# Strand, helix and loop: binding a DUF7882 domain-containing protein

An arginine on one of the target's helices was the most distinctive residue of the site. In the starting model, aromatic side chains from the binder gathered around it, while a glutamate paired with its charge. The target was a DUF7882 domain-containing protein from Agromyces tardus, and its partner was a 78-residue minibinder. All structures and binding effects described here were inferred by computation, and none was observed in an experiment.

Target sequence: MGTLHIGQEATVDLDDDLLEHVFAVVVAKLRRTETMLLTWADPATRYHQFLIPPGTSVRAEADNQRSEPLDRAWLESLMVAASSNTGLSLDMADLNRHTPVIPTARGRSIRKPVRPTAAAA

Starting binder sequence: GKRVWEYDFSDPNSLKSLFRFFLNAYAGLDDAKELVKLYKDIVKDFGFNPDEEKEFEKYFRDFLKKKGFKDFEDLFKQ

Predicted starting complex, target first:
Amino acid sequence: MGTLHIGQEATVDLDDDLLEHVFAVVVAKLRRTETMLLTWADPATRYHQFLIPPGTSVRAEADNQRSEPLDRAWLESLMVAASSNTGLSLDMADLNRHTPVIPTARGRSIRKPVRPTAAAA
Amino acid sequence: GKRVWEYDFSDPNSLKSLFRFFLNAYAGLDDAKELVKLYKDIVKDFGFNPDEEKEFEKYFRDFLKKKGFKDFEDLFKQ
Repeated sequence: MGTLHIGQEATVDLDDDLLEHVFAVVVAKLRRTETMLLTWADPATRYHQFLIPPGTSVRAEADNQRSEPLDRAWLESLMVAASSNTGLSLDMADLNRHTPVIPTARGRSIRKPVRPTAAAA
Repeated sequence: GKRVWEYDFSDPNSLKSLFRFFLNAYAGLDDAKELVKLYKDIVKDFGFNPDEEKEFEKYFRDFLKKKGFKDFEDLFKQ
């Protein structure tokens, strides 16, 4: 389980594999001077929508060594989502990682976001 | 410990962090042709300008040498 930091505003806990794929996609969009919408579900507040402007800093903290290369097909699907008007949904990205027999046994790797900014005092 | 990847447009060192991210992401591949193809795809997908591409190439060549590959110069010309 790792952490994605977007600017000073958003922190999202993700499994390392999803984290590194999303990091790559966000950086690619931002290097192209494009704005992107990132969304995810939080059971406490329903969902978050964060519009990421160009120039936003991004930091990914991964816990484990990577054993497999980044998945090119998955990266491409995430790039398509990031370029869409509905944005990149972290919940849907995790669900679409594989096309297994439904329903999703390893469903969401995205857990409730931990918001250390306010509570960390 | 943790592996940390950062990208901050105001910090020139962020580009080096991005290069290391990709080298780490594909460190498990043992095919030089496949690795060079991925290098070219990354340059295209992330919009590297010629100066950035030249610098990434230096990191990538060193990476290939550390993996034990030799005689890969022709792969970059294709």

The binder's strand paired with the target strand running from Val58 to Ala62. Its first two helices covered the target helix bearing Phe23, Val27 and that arginine, Arg31, and reached the target loop around Pro69 and Leu70. A script chose the mutations, making each candidate from the best design at the time, called the current lead.

## Around the target's Glu20 and Phe23

The first candidate carried F21R. Phe21, in the binder's first helix, had rested against the target's Glu20, Phe23, Ala24 and Leu70. Predicted affinity was far lower than for the starting design. The arginine found no lasting partner, even with the target's Glu20 nearby, and the binder's Trp5 lost its hydrogen bond to that glutamate. New contacts elsewhere did not compensate. This largely nonpolar patch between helix and loop probably suited a flat ring much better than a charged group that is costly to strip of water.

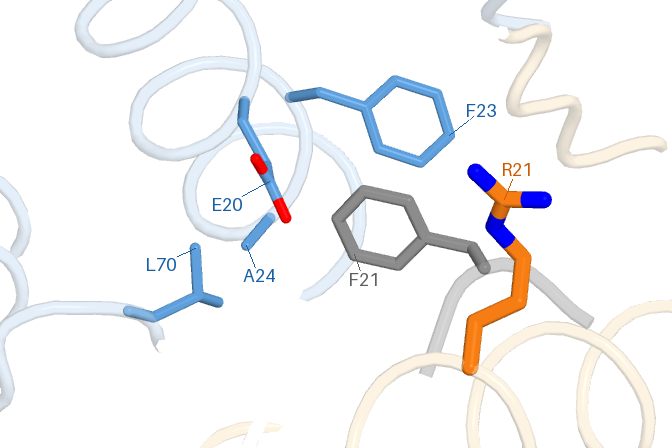
F21R is shown with the old side chain in gray, the new one in orange, and the target's Glu20, Phe23, Ala24 and Leu70 in blue. These views use one predicted model apiece and draw its polar contacts as dashes; only those that persist from model to model count as bonds in the text.

R3Y and E52R were tried together. The binder's Arg3 had formed a salt bridge with the target's Glu20, hydrogen-bonded to the backbone at Ala62 and Asn64, and touched Gln65. Glu52, in the binder's third helix, had formed a salt bridge with the target's Arg31. The candidate scored far below the starting design. Its placement on the target was too uncertain for contacts to be read. Removing one charge pair and making the other repulsive was a plausible cause, though the share of each was unknown.

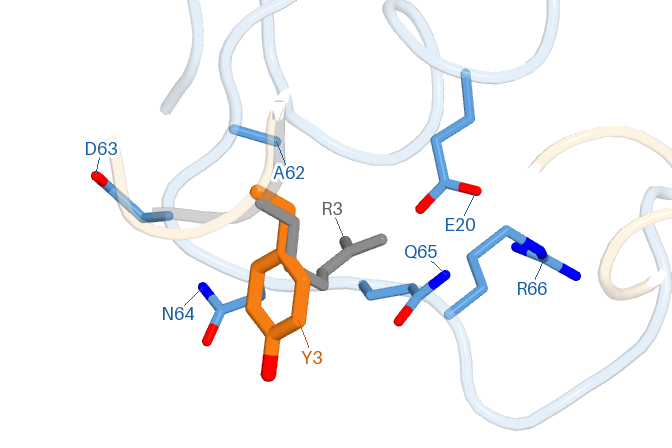
R3Y is shown with the target's Glu20 and the stretch from Ala62 to Arg66.

Next came W5F with G28P. Trp5, on the binder's strand, had touched the target's Phe23 and Ala60 and hydrogen-bonded to Glu20, whereas Gly28, in a binder loop, had no steady contact. The pair was predicted to be beneficial, and this candidate became the current lead. Phe5 kept the Phe23 contact and the backbone bond to Ala60 but gave up the bond to Glu20. Pro28 lay along the target loop from Arg66 to Pro69. Proline may have helped by adding contact surface and stiffening its own loop, but neither mutation was tested alone.

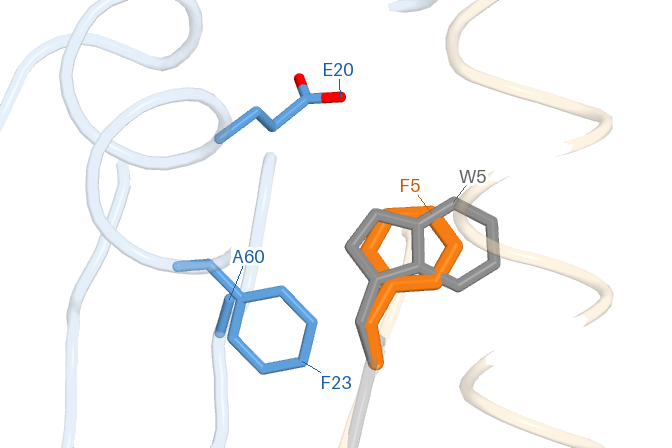
W5F is shown beside the target's Glu20, Phe23 and Ala60.

## The Pro69 loop and the helix face near Arg31

P28S replaced the proline lying along the target loop, and F46Q accompanied it. Phe46, in the binder's second helix, had covered the target's Ala24, Val27 and Ala28, with its backbone hydrogen-bonded to Arg31. The combination was predicted to be severely damaging. No reliable arrangement of the complex emerged. Both mutations put polar groups where nonpolar rings had met the target, so either or both could have been responsible.

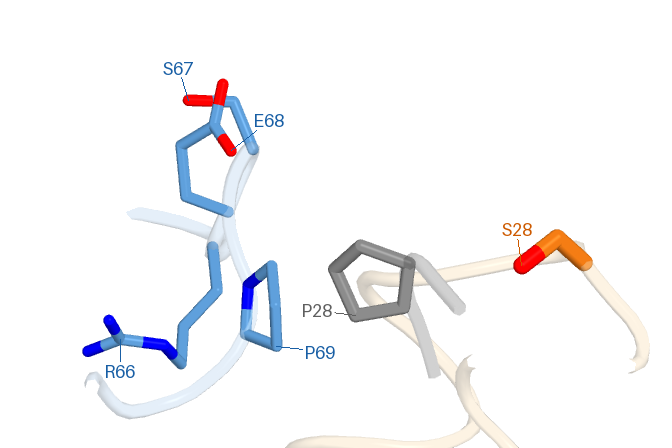
P28S is shown with the variant laid onto the earlier design's pose, beside the target's Arg66, Ser67, Glu68 and Pro69.

Y7W changed a binder strand residue that had leaned against the target's Val27 and Arg31 and hydrogen-bonded to the latter. This candidate scored above the current lead and replaced it. Trp7 still touched both residues and kept the backbone pairing with the target's Val58, although the hydrogen bond to Arg31 was gone. The broader indole probably covered the valine and the flat guanidinium group better, which may have outweighed the lost bond.

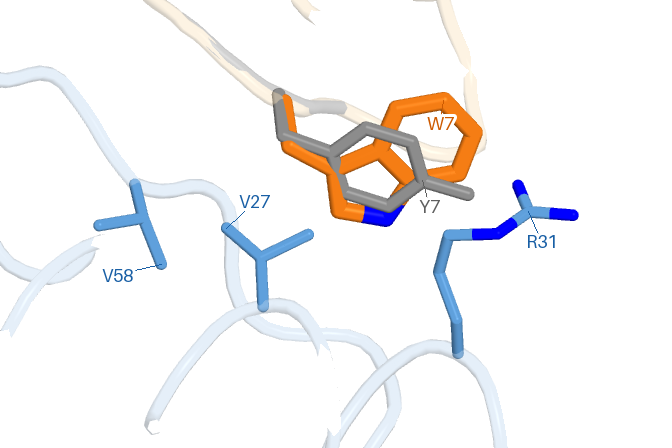
Y7W is shown with the target's Val27, Arg31 and Val58.

In the binder's first helix, Y26E replaced a ring that had lain against the target's Pro69 and Leu70. Predicted affinity was much lower. The glutamate only grazed those residues. The binder's Ala25 also lost its backbone bond to the target's Leu70, and its Phe46 lost touch with the target's Val27. A new salt bridge from the binder's Asp45 to the target's Arg72 did not make up the difference. Aromatic rings sit well against proline, and the tyrosine may have held this stretch of the interface together.

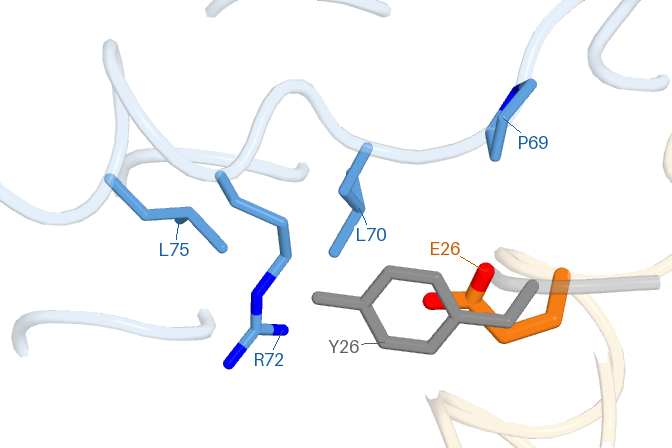
Y26E is shown with the target's Pro69, Leu70, Arg72 and Leu75.

## The paired strands and the rim of the site

F5Y was combined with F48T. The binder's Phe5 had touched the target's Phe23, and its loop residue Phe48 had rested on the target's Arg31. Together they were predicted to be strongly deleterious. Tyr5 kept the contacts of phenylalanine, but Thr48 hardly reached Arg31, and the binder's Gly47 lost its backbone bond to that arginine. The visible losses pointed toward position 48, although a cost from burying the tyrosine hydroxyl could not be excluded.

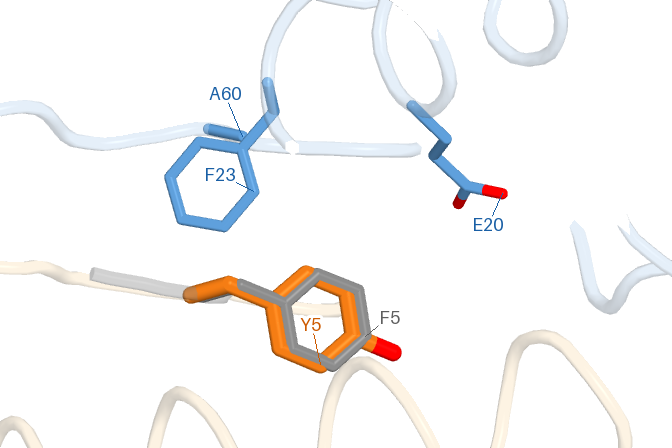
F5Y is shown beside the target's Glu20, Phe23 and Ala60.

D45R reversed a charge in the binder's second helix, where the aspartate of the current lead only brushed the target's Ala28 and Arg32. The mutation was predicted to be neutral and was not kept. Arg45 formed a salt bridge with the target's Glu76. Exposed ion pairs compete with water, which may explain why this one brought no clear gain.

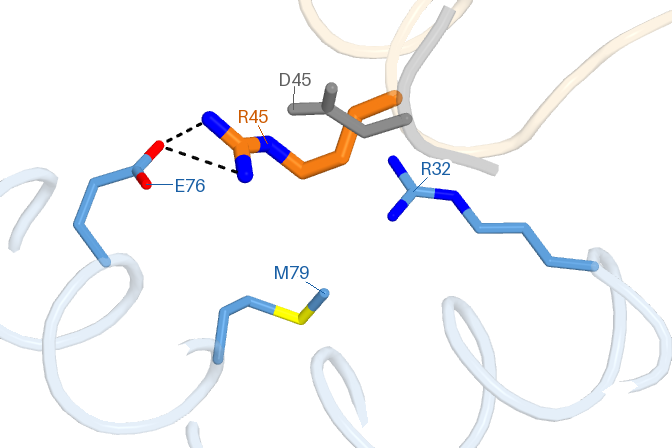
D45R is shown with the target's Arg32, Glu76 and Met79.

F5V, made alone, put a small branched side chain where the binder's ring had met the target's Phe23. It scored far below the current lead. Val5 still touched Phe23, now touched the target's Ala60 as well, and preserved the backbone pairing, so the contacts alone did not explain the drop. Valine probably filled the space less completely and could not reproduce a ring-to-ring interaction.

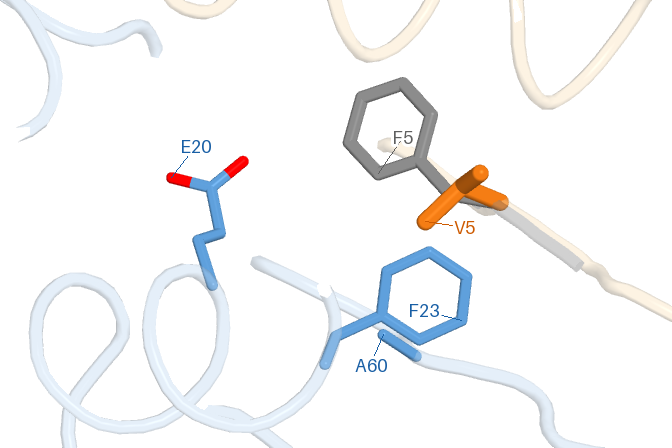
F5V is shown with the target's Glu20, Phe23 and Ala60.

K2R and F9A altered the loops at either end of the binder's strand. Lys2 had formed a salt bridge with the target's Asp63, and Phe9 had touched the target's Leu30 and Pro54. Predicted affinity was about the same, and the current lead stood. Arg2 kept the salt bridge, added another to the target's Glu61 and hydrogen-bonded to the target backbone at Met1, while Ala9 made no lasting contact. Either both positions mattered little, or a gain at one offset a loss at the other.

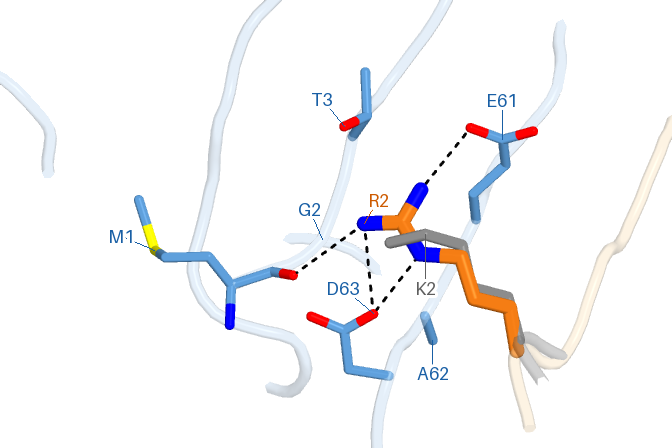
K2R is shown with the target's Met1 to Thr3 and Glu61 to Asp63.

At the binder's amino terminus, G1P replaced a glycine in glancing contact with the target's Asp63. The change was predicted to be tolerated, without benefit, and was left behind. Pro1 had no steady partner, as might be expected at a mobile chain end.

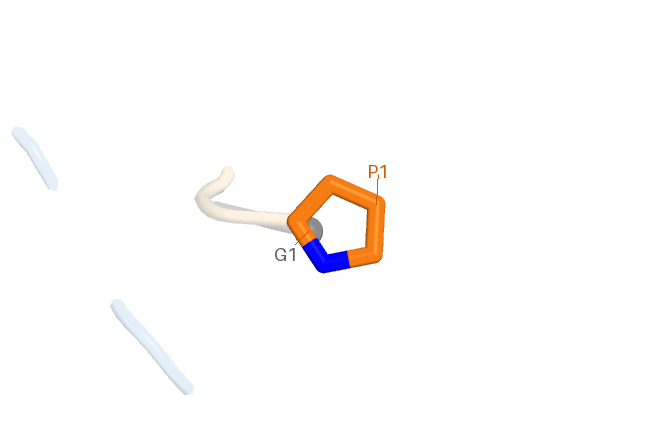
G1P is shown with no target residue close enough to be drawn.

E6F exchanged a binder strand glutamate that had lain alongside the target's Arg59. The candidate scored about level with the current lead, which stayed in place. Phe6 lay against the same arginine, and elsewhere the binder's Gly47 lost its backbone bond to the target's Arg31. Both a carboxylate and an aromatic ring can suit an arginine, perhaps making this an even trade.

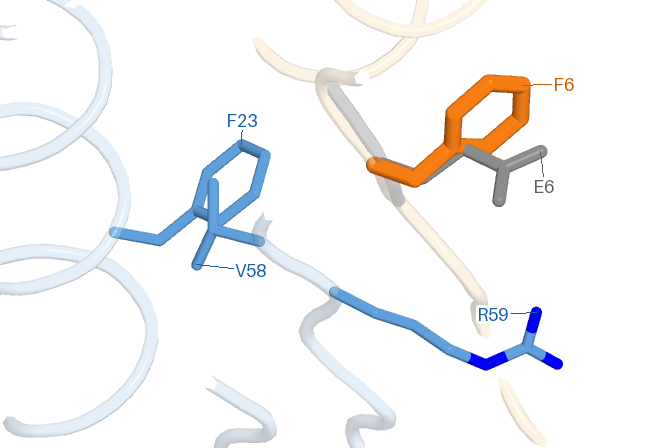
E6F is shown with the target's Phe23, Val58 and Arg59.

D41N and G47A arrived together. Asp41, in the binder's second helix, had only skimmed the target's Arg72, and Gly47, in the following loop, had made a backbone hydrogen bond to the target's Arg31. The pair was predicted to be advantageous, and both mutations entered the current lead. Asn41 and Ala47 made the same contacts as their predecessors, which left the gain largely unexplained. The binder's Lys37 no longer sat close to the target's Arg72, possibly easing repulsion, and alanine may have steadied the loop. Neither mutation could be credited separately.

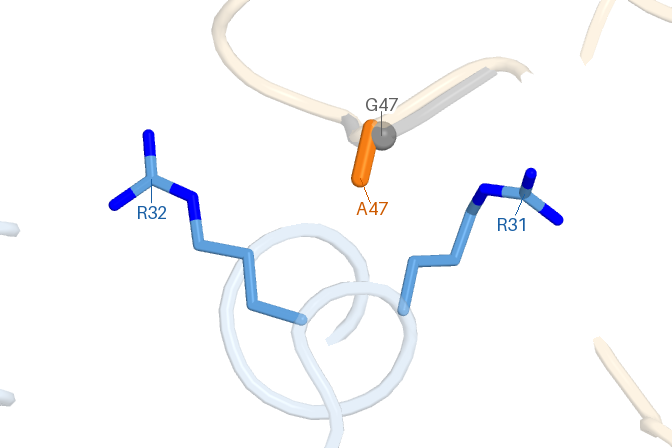
G47A is shown beside the target's Arg31 and Arg32.

V4S changed a binder strand residue that had rested on the target's Arg59. Predicted affinity hardly moved, and valine was retained. Ser4 made only faint contact with the target's Arg59, Ala60 and Glu61, and the binder's Arg3 no longer pressed against the target's Ala62. The valine side chain apparently contributed little to the pairing of the strands.

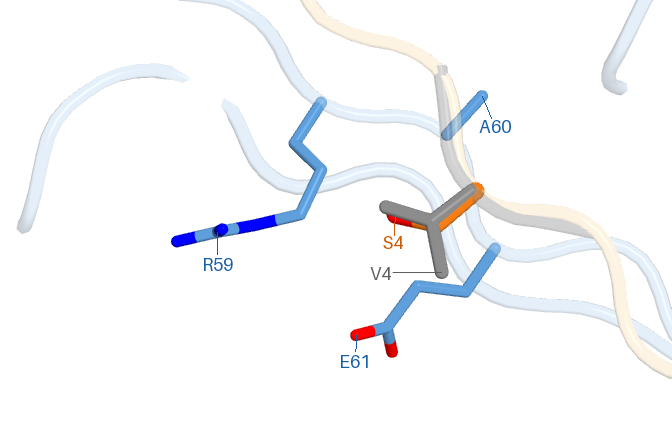
V4S is shown with the target's Arg59, Ala60 and Glu61.

## Between the Phe23 helix and the target loop

F5K was paired with P28A, replacing the binder's ring beside the target's Phe23 and its proline along the target's Arg66 to Pro69. This candidate scored far below the current lead. It could not be placed on the target with confidence. A charge in the mostly nonpolar setting of position 5 was a likely liability, but the loss of proline may also have contributed.

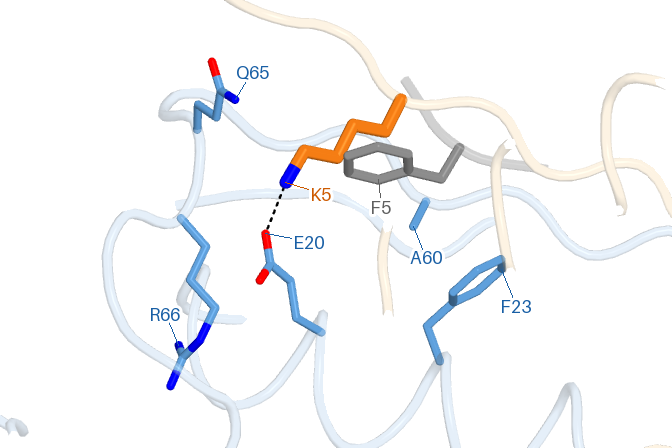
F5K is shown with the target's Glu20, Phe23, Ala60, Gln65 and Arg66.

A25V enlarged a residue in the binder's first helix that had touched the target's Leu70 and shared a backbone hydrogen bond with it. The mutation was predicted to be neutral and was not carried forward. Val25 kept both interactions and also reached the target's Glu20 and Arg66. There seemed to be room for the extra methyl groups, but little to gain from placing them beside charged residues.

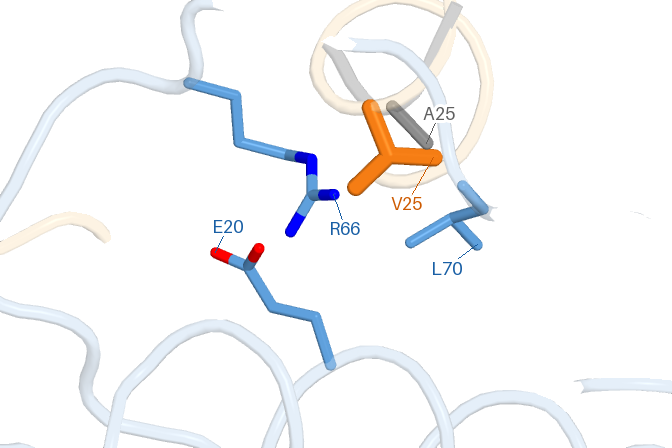
A25V is shown with the target's Glu20, Arg66 and Leu70.

F5H came with L29E. The binder's Phe5 had met the target's Phe23, and its loop residue Leu29 had lain against the target's Pro69. The two were predicted to be highly deleterious. His5 kept the Phe23 contact and hydrogen-bonded to the target's Glu20, as the original tryptophan had, while Glu29 scarcely reached Pro69. The binder's Asp8 gained a hydrogen bond to the target's Ser57. The added bonds probably could not repay weaker nonpolar contact at one or both mutated positions.

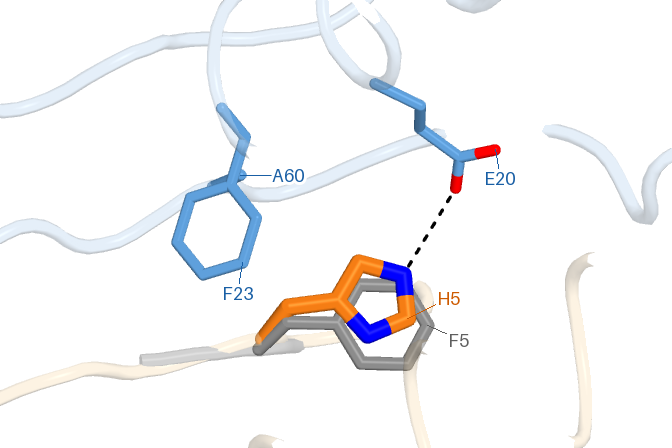
F5H is shown beside the target's Glu20, Phe23 and Ala60.

## The interface as a whole

The best design carried W5F, Y7W, G28P, D41N and G47A. Its predicted affinity was far higher than that of the starting design, and its interface was modelled with confidence.

Final binder sequence: GKRVFEWDFSDPNSLKSLFRFFLNAYAPLDDAKELVKLYKNIVKDFAFNPDEEKEFEKYFRDFLKKKGFKDFEDLFKQ

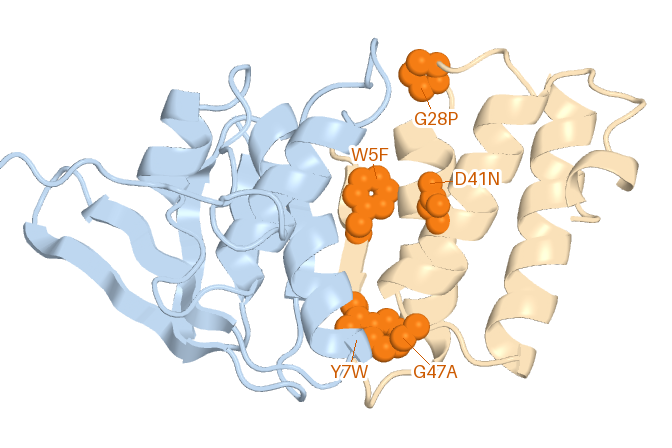
The whole final complex is shown with the target in pale blue, the binder in pale orange, and the side chains that differ from the start as orange spheres.

The predictions favored a binder strand paired with the target backbone at Val58, Ala60 and Ala62, supported by aromatic side chains. Single mutations gave the clearest evidence: phenylalanine at binder position 5 against the target's Phe23, tryptophan at 7 over its Val27 and Arg31, phenylalanine at 21 between its helix and Leu70, and tyrosine at 26 on its Pro69 and Leu70. Paired mutations suggested, less firmly, keeping the binder's nonpolar Pro28, Leu29, Phe46 and Phe48, along with Arg3 and Glu52 as partners for the target's Glu20 and Arg31. The binder's Asn41 and Ala47 were favored as a pair.

Binder positions 1, 4, 6, 25 and 45, and 2 and 9 together, accepted the substitutions tried, and extra salt bridges at the rim brought no clear predicted gain. The changes to avoid, by these predictions, were shrinking the ring at position 5 and putting charged or small polar side chains where the binder's central rings covered the target's helix and loop.